# Fitting an antibody to a DUF7674 surface

How do you grip a surface where greasy side chains sit beside charged ones, and where a glycine-rich loop offers mostly backbone? Oily groups need covering, while polar groups need partners for the water they give up. That was the problem posed by this site on a DUF7674 domain-containing protein from Actinomycetes.

The target: MQLVSDLVTRIPEFRRTYETHVFHQGGVLPHVFFWDVVQDTVRSFLGEAPDAADWRRTLDFLEEQSARGVLGIDEVIVTSFLGDLPSPQEPGHAIVEQLGPVMAAKFVRIRPLG

The starting antibody Fv: VH: QVQLQQSDAELVKPGASVKISCKASGYSVTLDAMHWVKQKPEQGLEWIGYILFLFGDAKYNEKFKGKATLTADKSSSTAYMQLNSLTSEDSAVYFCKMNNHGYWGQGTTLTVSS VL: DIVMTQSQKFMSTSLGNRVSVTCKASQNINNYLAWFQQKPGQSPKTLIYSATNRASGVPDRFTGSGSGTDFTLTINNVQSEDLAEYFCQQSYSPPATFGGGTKLEIK

Predicted structure:
Amino acid sequence: MQLVSDLVTRIPEFRRTYETHVFHQGGVLPHVFFWDVVQDTVRSFLGEAPDAADWRRTLDFLEEQSARGVLGIDEVIVTSFLGDLPSPQEPGHAIVEQLGPVMAAKFVRIRPLG
Amino acid sequence: QVQLQQSDAELVKPGASVKISCKASGYSVTLDAMHWVKQKPEQGLEWIGYILFLFGDAKYNEKFKGKATLTADKSSSTAYMQLNSLTSEDSAVYFCKMNNHGYWGQGTTLTVSS
Amino acid sequence: DIVMTQSQKFMSTSLGNRVSVTCKASQNINNYLAWFQQKPGQSPKTLIYSATNRASGVPDRFTGSGSGTDFTLTINNVQSEDLAEYFCQQSYSPPATFGGGTKLEIK
């Protein structure tokens, strides 16, 4: 909830994604919204979406939020962002190597084989 | 319990303006949108637009641009629709609809009579 | 604008029967389709969202199916309280648009 509002406020490039999500759902479902965040972030990383939010800014924001240790925020980040990052055989898996230390530790715990 | 309470029926003369309110209770509206829908007897439903509580931004059906103005007060969980330059074609029942699986207001009947 | 077509304006059935209300989109709308019920003199009520998901409190005799352009609302074991008009709506692309409605009569 606050995670989504803070993301969209801090990184304006997600405003279009947010508006589309709201129109489709009539509101915000954080776990569903973060599927779109993963897709935009990985596409930015691969150089395939020049209009999407810069993946570095998105990872920096999520690292900051994950470091706060707020349970509900962290659950969305862990289950709906980190858990949905590309698998080793998928394009963009290398983004895992760009996670900050807090998110990297959580990623290794939930996906120890990468 | 989610409830959407709309303002009372209006009887107005052509050329006037009216402002219809829709107050949400039992639900946090911050990340959500309020949609507005017009229904005339013997005619279908028409989507007027929506307003996002988070930013206060509205999106309109092109047909209603200039006719309707949507506003919202996040602190009171209330959305408003102002209808301008009223004609008999604006006589209808107007509904607000909040998202998350479809909460609807009770409707506000507008009668424009010369 | 995406046109939503409900080809059946009126349907008549008996208690306990199964009825299907159809809705066709003029283009692919994925699963961004909702079904609404409006009883005489009342506001609409959401039955189905995302094409197949029942809204809270909706009996399981109401089932949504379809994706893309062709959608169906099925009412099993029709009850007397199902006397209503049924509308589909797409939320894939603005402006949101509604079908013309299907009035269900029970004899």
């Amino acid at each position: 909830m606050q995670l989504v509002s803070d993301l969209v406020t801090r990184i304006p490039e997600f405003r279009r994604t947010y508006e589309t999500h709201v129109f489709h759902q009539g509101g915000v479902l954080p776990h569903v919204f973060f599927w779109d965040v993963v897709q935009d972030t990985v596409r930015s990383f691969l150089g395939e979406a020049p209009d999407a939010a810069d993946w570095r800014r998105t990872l920096d924001f999520l690292e900051e939020q994950s470091a706060r240790g707020v349970l509900g925020i962290d659950e969305v980040i862990v289950t709906s962002f980190l858990g949905d990052l590309p698998s080793p055989q998928e394009p963009g898996h290398a983004i895992v190597e760009q996670l900050g230390p807090v998110m990297a530790a959580k990623f290794v715990r939930i996906r120890p084989l990468g | 319990q989610v409830q959407l309470q709309q303002s009372d029926a209006e009887l107005v003369k052509p050329g006037a303006s009216v402002k219809i309110s829709c107050k949400a209770s039992g639900y946090s509206v911050t990340l959500d949108a309020m949609h507005w829908v017009k229904q005339k007897p013997e005619q279908g439903l028409e989507w007027i637009g929506y307003i996002l509580f988070l930013f206060g931004d509205a999106k309109y059906n092109e047909k209603f641009k200039g006719k309707a103005t949507l506003t919202a007060d996040k602190s009171s969980s209330t959305a408003y629709m102002q209808l301008n330059s009223l004609t008999s074609e604006d006589s209808a029942v107007y509904f607000c609809k909040m998202n998350n699986h479809g909460y609807w207001g009770q409707g506000t009947t507008l009668t424009v009579s010369s | 604008d995406i046109v939503m077509t409900q080809s059946q304006k009126f349907m008549s059935t008996s208690l306990g029967n199964r009825v299907s209300v159809t809705c066709k989109a003029s283009q692919n709308i994925n699963n961004y389709l909702a079904w609404f019920q409006q009883k005489p003199g009342q506001s609409p009520k959401t039955l189905i969202y995302s094409a197949t998901n029942r809204a809270s409190g909706v009996p399981d005799r109401f089932t949504g199916s379809g994706s893309g352009t062709d959608f169906t609302l099925t009412i099993n074991n029709v009850q007397s309280e199902d006397l209503a008009e049924y509308f589909c709506q797409q939320s894939y692309s603005p402006p949101a648009t509604f079908g013309g409605g299907t009035k269900l009569e029970i004899k």

Every structure and binding verdict here came from computation, with nothing measured experimentally. Numbering runs sequentially along each chain. I'll label antibody residues VH or VL; unlabelled residues belong to the target.

## 1. CDR-H1 and CDR-L3

We began with VH D32G, VH A33S and VL Y92L. The two VH residues had grazed the target around Gly26, and VL Tyr92 had hydrogen-bonded to His24 through its backbone.

The score was essentially unchanged, so the starting design remained the current lead. No reliable pose emerged to interpret.

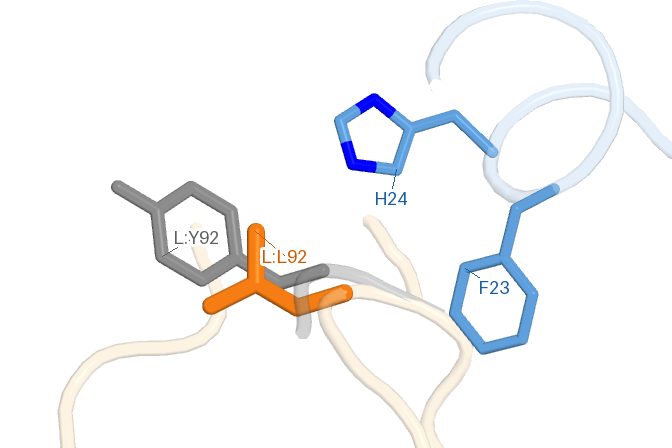
VL Y92L near Phe23 and His24, with the old side chain gray, the new one orange and target residues blue. Dashes in these pictures mark polar contacts in a single prediction; the text goes by what most predictions agree on, which may be fewer bonds.

## 2. CDR-H2, CDR-H3 and CDR-L2

Next came VH D57T, VH N100V and VL A55Q. VH Asp57 had formed a salt bridge with Arg15 but sat near the like-charged Glu19. VH Asn100 had brushed Gln25 and Gly26, while VL Ala55 had no steady contact.

This design was superior by the score and became the current lead. VH Thr57 hydrogen-bonded to Arg15, VH Val100 skimmed Phe23 and Gly26, and VH His35 gained packing against Phe23. Keeping a partner for Arg15 without repelling Glu19 plausibly helped, though no substitution was tested alone.

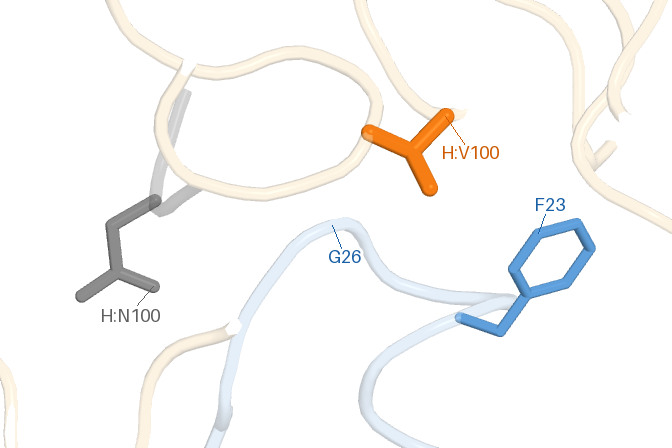
VH N100V near Phe23 and Gly26, with the old binder laid onto the new pose.

## 3. CDR-H1, CDR-L1 and CDR-L3

Here we had VH L31G, VL Y32W and VL Y92L. VH Leu31 had nestled against Met1, Val4, Ser5 and Val28, its backbone bonding to Tyr18. Both VL tyrosines had contacted His24.

A far weaker binder was expected, with no trustworthy pose. Glycine may have emptied a hydrophobic patch, or tryptophan crowded His24.

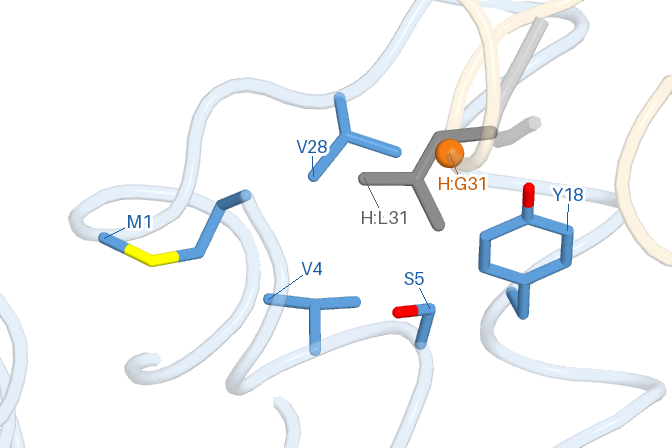
VH L31G with Met1, Val4, Ser5, Tyr18 and Val28.

## 4. CDR-H1 and CDR-L3

VH D32E, VH A33T and VL S93K replaced residues that had only grazed the target: Tyr18 and Gly27, Val22, and Phe23, respectively.

The result was inferior by the score. The new side chains remained marginal, while VH Phe55 lost Tyr18 and VL Ser91 lost its bond to the His24 backbone. The added bulk perhaps nudged neighbouring contacts out of place.

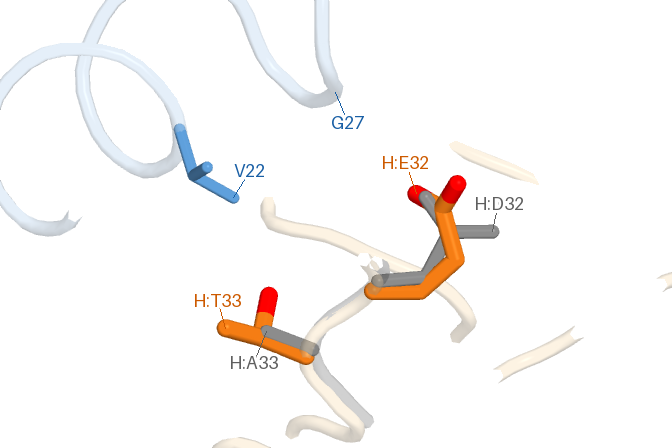
VH D32E and A33T beside Val22 and Gly27.

## 5. CDR-H1 and CDR-H2

Now consider VH A33P, Y50N and L52Y. The alanine had brushed Val22, the tyrosine had rested against Phe23, and the leucine against Tyr18 and Glu19.

This design was expected to bind more weakly. VH Pro33 and VH Tyr52 both packed against Val22, but VH Asn50 made no steady contact and VH His35 lost Phe23. Uncovering that aromatic ring probably outweighed the gains.

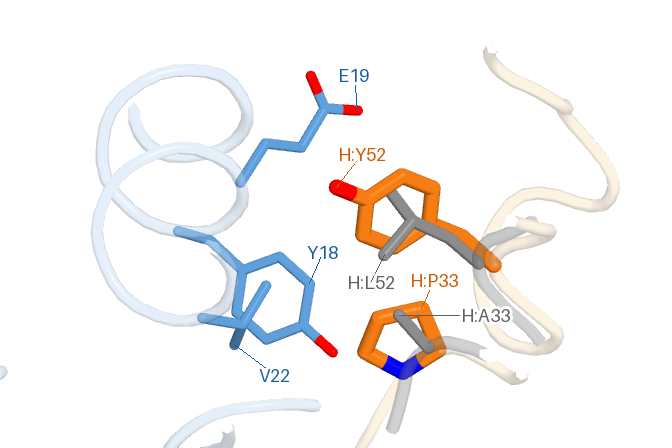
VH L52Y and A33P with Tyr18, Glu19 and Val22.

## 6. CDR-H2, CDR-H3 and CDR-L3

VH L52H, L54I and V100Y arrived with VL Y92L. Both VH leucines had leaned on Tyr18, the valine had skimmed Phe23 and Gly26, and the VL tyrosine's backbone had bonded to His24.

By the score it was far inferior, and its pose was uncertain. Polar histidine may have suited the Tyr18 patch poorly, or the new tyrosine may have been too large.

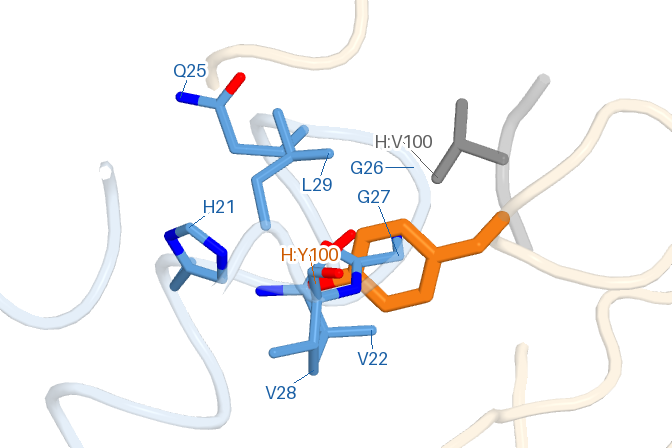
VH V100Y beside the target stretch from His21 to Leu29, with the variant laid onto the earlier design's pose.

## 7. CDR-H1, CDR-H2 and CDR-L1

Then came VH D32W, VH L52I and VL Y32F. The aspartate had lightly touched Tyr18 and Gly27, the leucine had covered Tyr18 and Glu19, and the tyrosine had lain against His24.

We again expected a much weaker binder. Without a dependable pose, crowding by tryptophan was only a guess; the subtler substitutions could also have mattered.

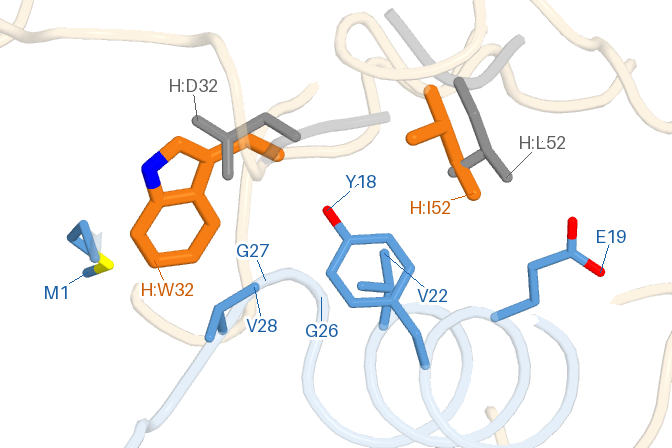
VH D32W and L52I with Met1, Tyr18, Glu19, Val22 and Gly26 to Val28.

## 8. CDR-H3 and CDR-L3

This design combined VH N99D, VH G102K and VL Y92H. VH Asn99 had packed against Gly26 and bonded to its backbone, VH Gly102 had no steady contact, and VL Tyr92 had its backbone bond to His24.

It was expected to be a stronger binder and became the current lead. Curiously, the new residues touched the target lightly at most. VH His35 moved from Phe23 to Gly26, while VH Leu52 regained Val22 and VH Leu54 regained Ser5. The benefit may have come from a reseated interface.

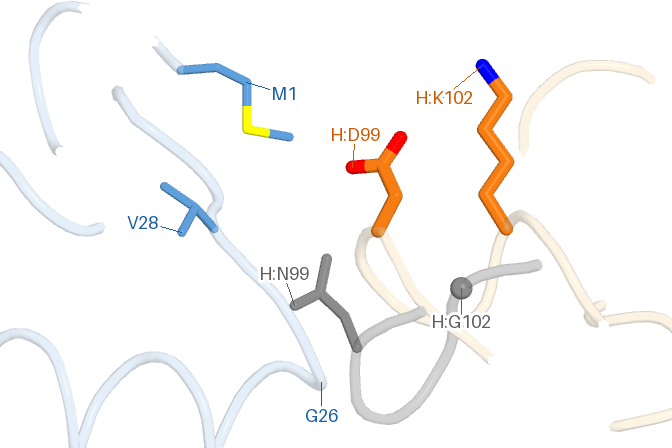
VH N99D and G102K with Met1, Gly26 and Val28, the old binder laid onto the new pose.

## 9. CDR-H2, CDR-H3 and CDR-L3

VH F55Y, VH D99R and VL A96L followed. The phenylalanine had packed against Val8, Arg15 and Tyr18, the aspartate had grazed Met1, Gly26 and Val28, and the alanine had met Phe23.

The design proved far inferior by the score. VH Tyr55 lost Val8, and VH Arg99 only brushed Gln25 and Gly26. VL Leu96 kept Phe23, but VH Trp47 and VL Ser91 lost it, suggesting that leucine overfilled the pocket.

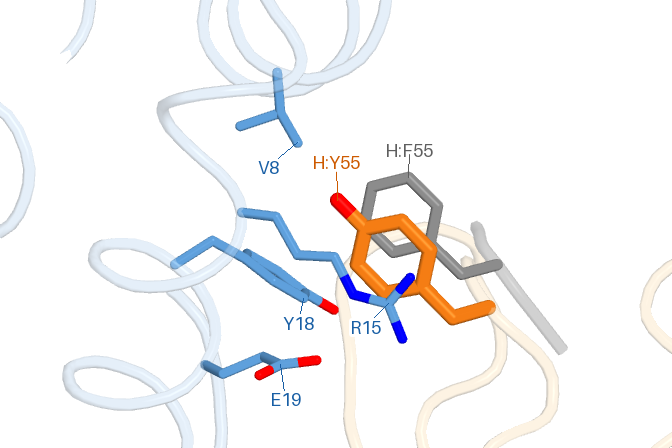
VH F55Y with Val8, Arg15, Tyr18 and Glu19.

## 10. CDR-H1, CDR-H2 and CDR-L3

Take VH D32Y, A33R and F55I with VL S91P. The first two positions had made only glancing contacts, and VH Phe55 had spanned Val8, Arg15 and Tyr18. VL Ser91 had packed against Phe23 and His24, hydrogen-bonding twice to the latter.

Expected binding was much weaker, and no pose was convincing. Proline lacks serine's hydroxyl and backbone NH, so lost hydrogen bonds were one possible cause, alongside crowding in CDR-H1.

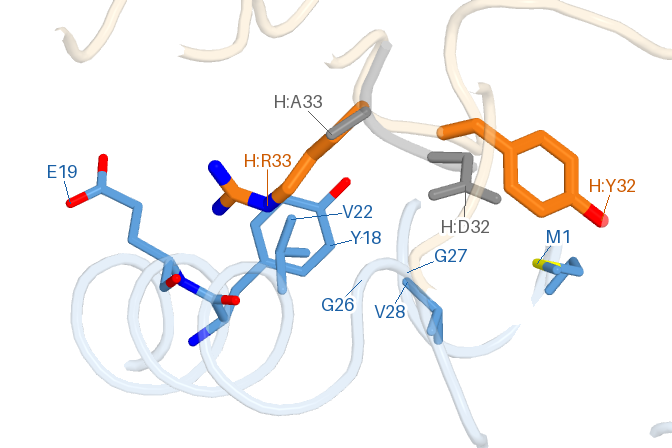
VH D32Y and A33R with Met1, Tyr18, Glu19, Val22 and Gly26 to Val28, the variant laid onto the earlier design's pose.

## 11. CDR-H3, CDR-L1 and CDR-L3

VH D99R returned with VL Y32N and P95E. The aspartate had skirted Met1, Gly26 and Val28, the tyrosine had covered His24, and the proline had grazed Phe23.

This one was far inferior by the score, with no settled pose. Arginine may have been too long, while the VL substitutions removed an aromatic face and a loop-stiffening proline.

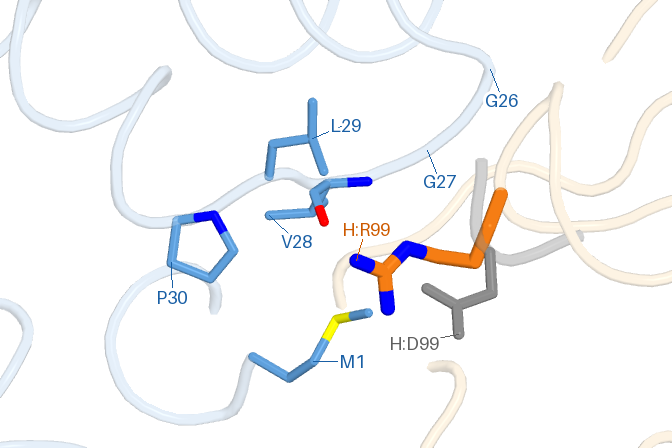
VH D99R with Met1 and Gly26 to Pro30, the variant laid onto the earlier design's pose.

## 12. CDR-H1, CDR-H2 and CDR-L1

Next were VH S28G and L54I with VL I29V and L33V. Only VH Leu54 had steadily contacted the target, at Ser5, Val8 and Tyr18.

Superior by the score, this design became the current lead. VH Ile54 kept the same partners, and VH Thr30 gained a hydrogen bond to the Met1 backbone. Glycine might have let CDR-H1 adjust. VH L54I had also appeared in design 6, so it guaranteed nothing by itself.

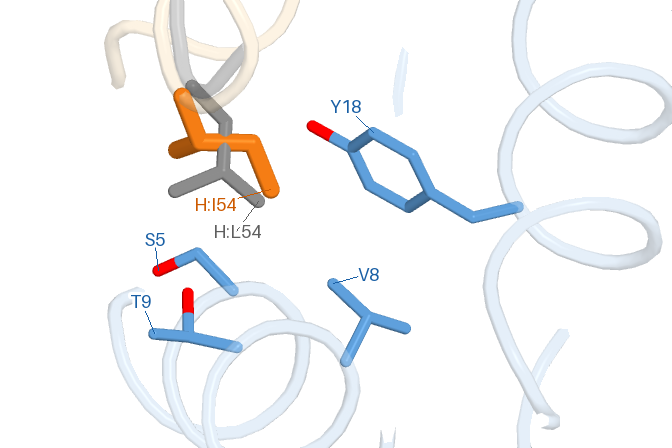
VH L54I with Ser5, Val8, Thr9 and Tyr18.

## 13. CDR-H2 and CDR-L3

We turned to VH L52A with VL S91T and P94I. The leucine had covered Tyr18, Glu19 and Val22. Both VL residues had packed against Phe23, with the serine also bonding to His24.

It was expected to be a far weaker binder. VH Ala52 scarcely reached Tyr18. VL Thr91 held His24 but lost Phe23, which VL Ile94 still touched. Lost hydrophobic packing seemed the likeliest cost.

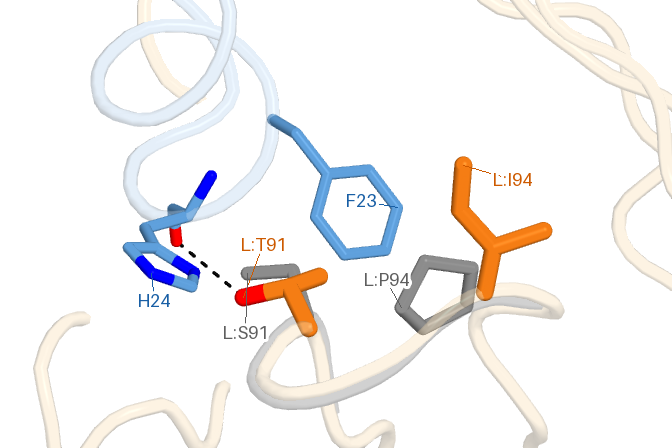
VL S91T and P94I beside Phe23 and His24.

## 14. CDR-H2, CDR-H3 and CDR-L3

Here the substitutions were VH I54L, VH V100P and VL A96F. The isoleucine had contacted Ser5, Val8 and Tyr18, and the alanine Phe23. The valine had paired backbones with Gly26 and packed against Gly27 and Leu29.

The score marked it as far inferior, and the pose was unresolved. Proline could have disrupted the backbone pairing, and phenylalanine could have crowded Phe23.

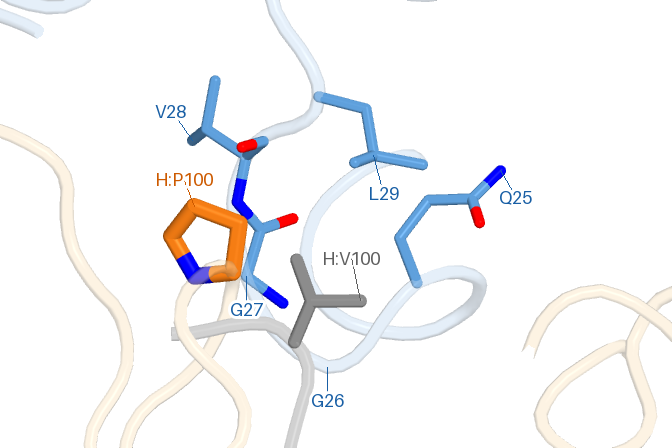
VH V100P beside Gln25 to Leu29, with the variant laid onto the earlier design's pose.

## 15. CDR-H1, CDR-H2 and CDR-L2

VH T30A and I54L came with VL S50L. The threonine had hydrogen-bonded to the Met1 backbone, the isoleucine had met Ser5, Val8 and Tyr18, and the serine had bonded to Gln25.

Much weaker binding was expected. VH Leu54 kept those contacts, but VH Ala30 merely grazed Met1 and VL Leu50 only packed against Gln25. Losing both hydroxyl bonds probably hurt, despite a new bond from VH Asp32 to the Val28 backbone.

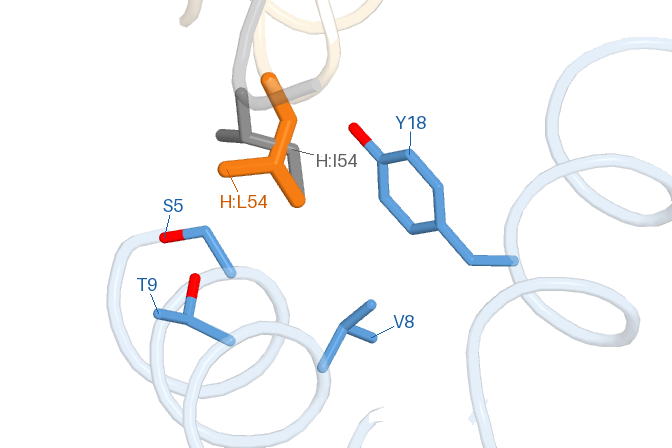
VH I54L with Ser5, Val8, Thr9 and Tyr18.

## What this target wants

Design 12, which also carried the substitutions from designs 2 and 8, was the best overall. It was far superior to the start by the score, with a confidently predicted interface.

Its sequence: VH: QVQLQQSDAELVKPGASVKISCKASGYGVTLDAMHWVKQKPEQGLEWIGYILFIFGTAKYNEKFKGKATLTADKSSSTAYMQLNSLTSEDSAVYFCKMDVHKYWGQGTTLTVSS VL: DIVMTQSQKFMSTSLGNRVSVTCKASQNVNNYVAWFQQKPGQSPKTLIYSATNRQSGVPDRFTGSGSGTDFTLTINNVQSEDLAEYFCQQSHSPPATFGGGTKLEIK

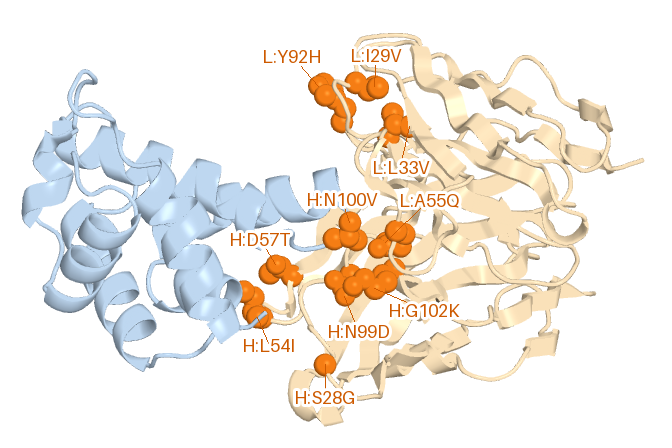
The final complex, with the target pale blue, the binder pale orange and side chains that differ from the start as orange spheres.

The predictions favored hydrophobic cover for the helical face around Val8, Tyr18 and Val22, supplied by VH Leu52, Ile54 and Phe55. Around Phe23, they favored aromatic walls from VH Trp47 and Tyr50, completed by compact VL Ser91, Pro94 and Ala96. His24 took hydrogen bonds from VL Ser91 and an aromatic face from VL Tyr32.

At the polar edges, they favored neutral VH Thr57 for Arg15, positive VH Lys59 for Glu19, and small hydroxyl side chains at VH 30 and VL 50 for the Met1 backbone and Gln25. VH Val100 met the glycine-rich loop backbone to backbone.

They disfavored designs with extra bulk at VH 32, 33 or 99 or VL 96, proline at VH 100 or VL 91, or replacements for VH Leu52 or VL Tyr32. Because substitutions always came in groups, these preferences remained inferences about each position.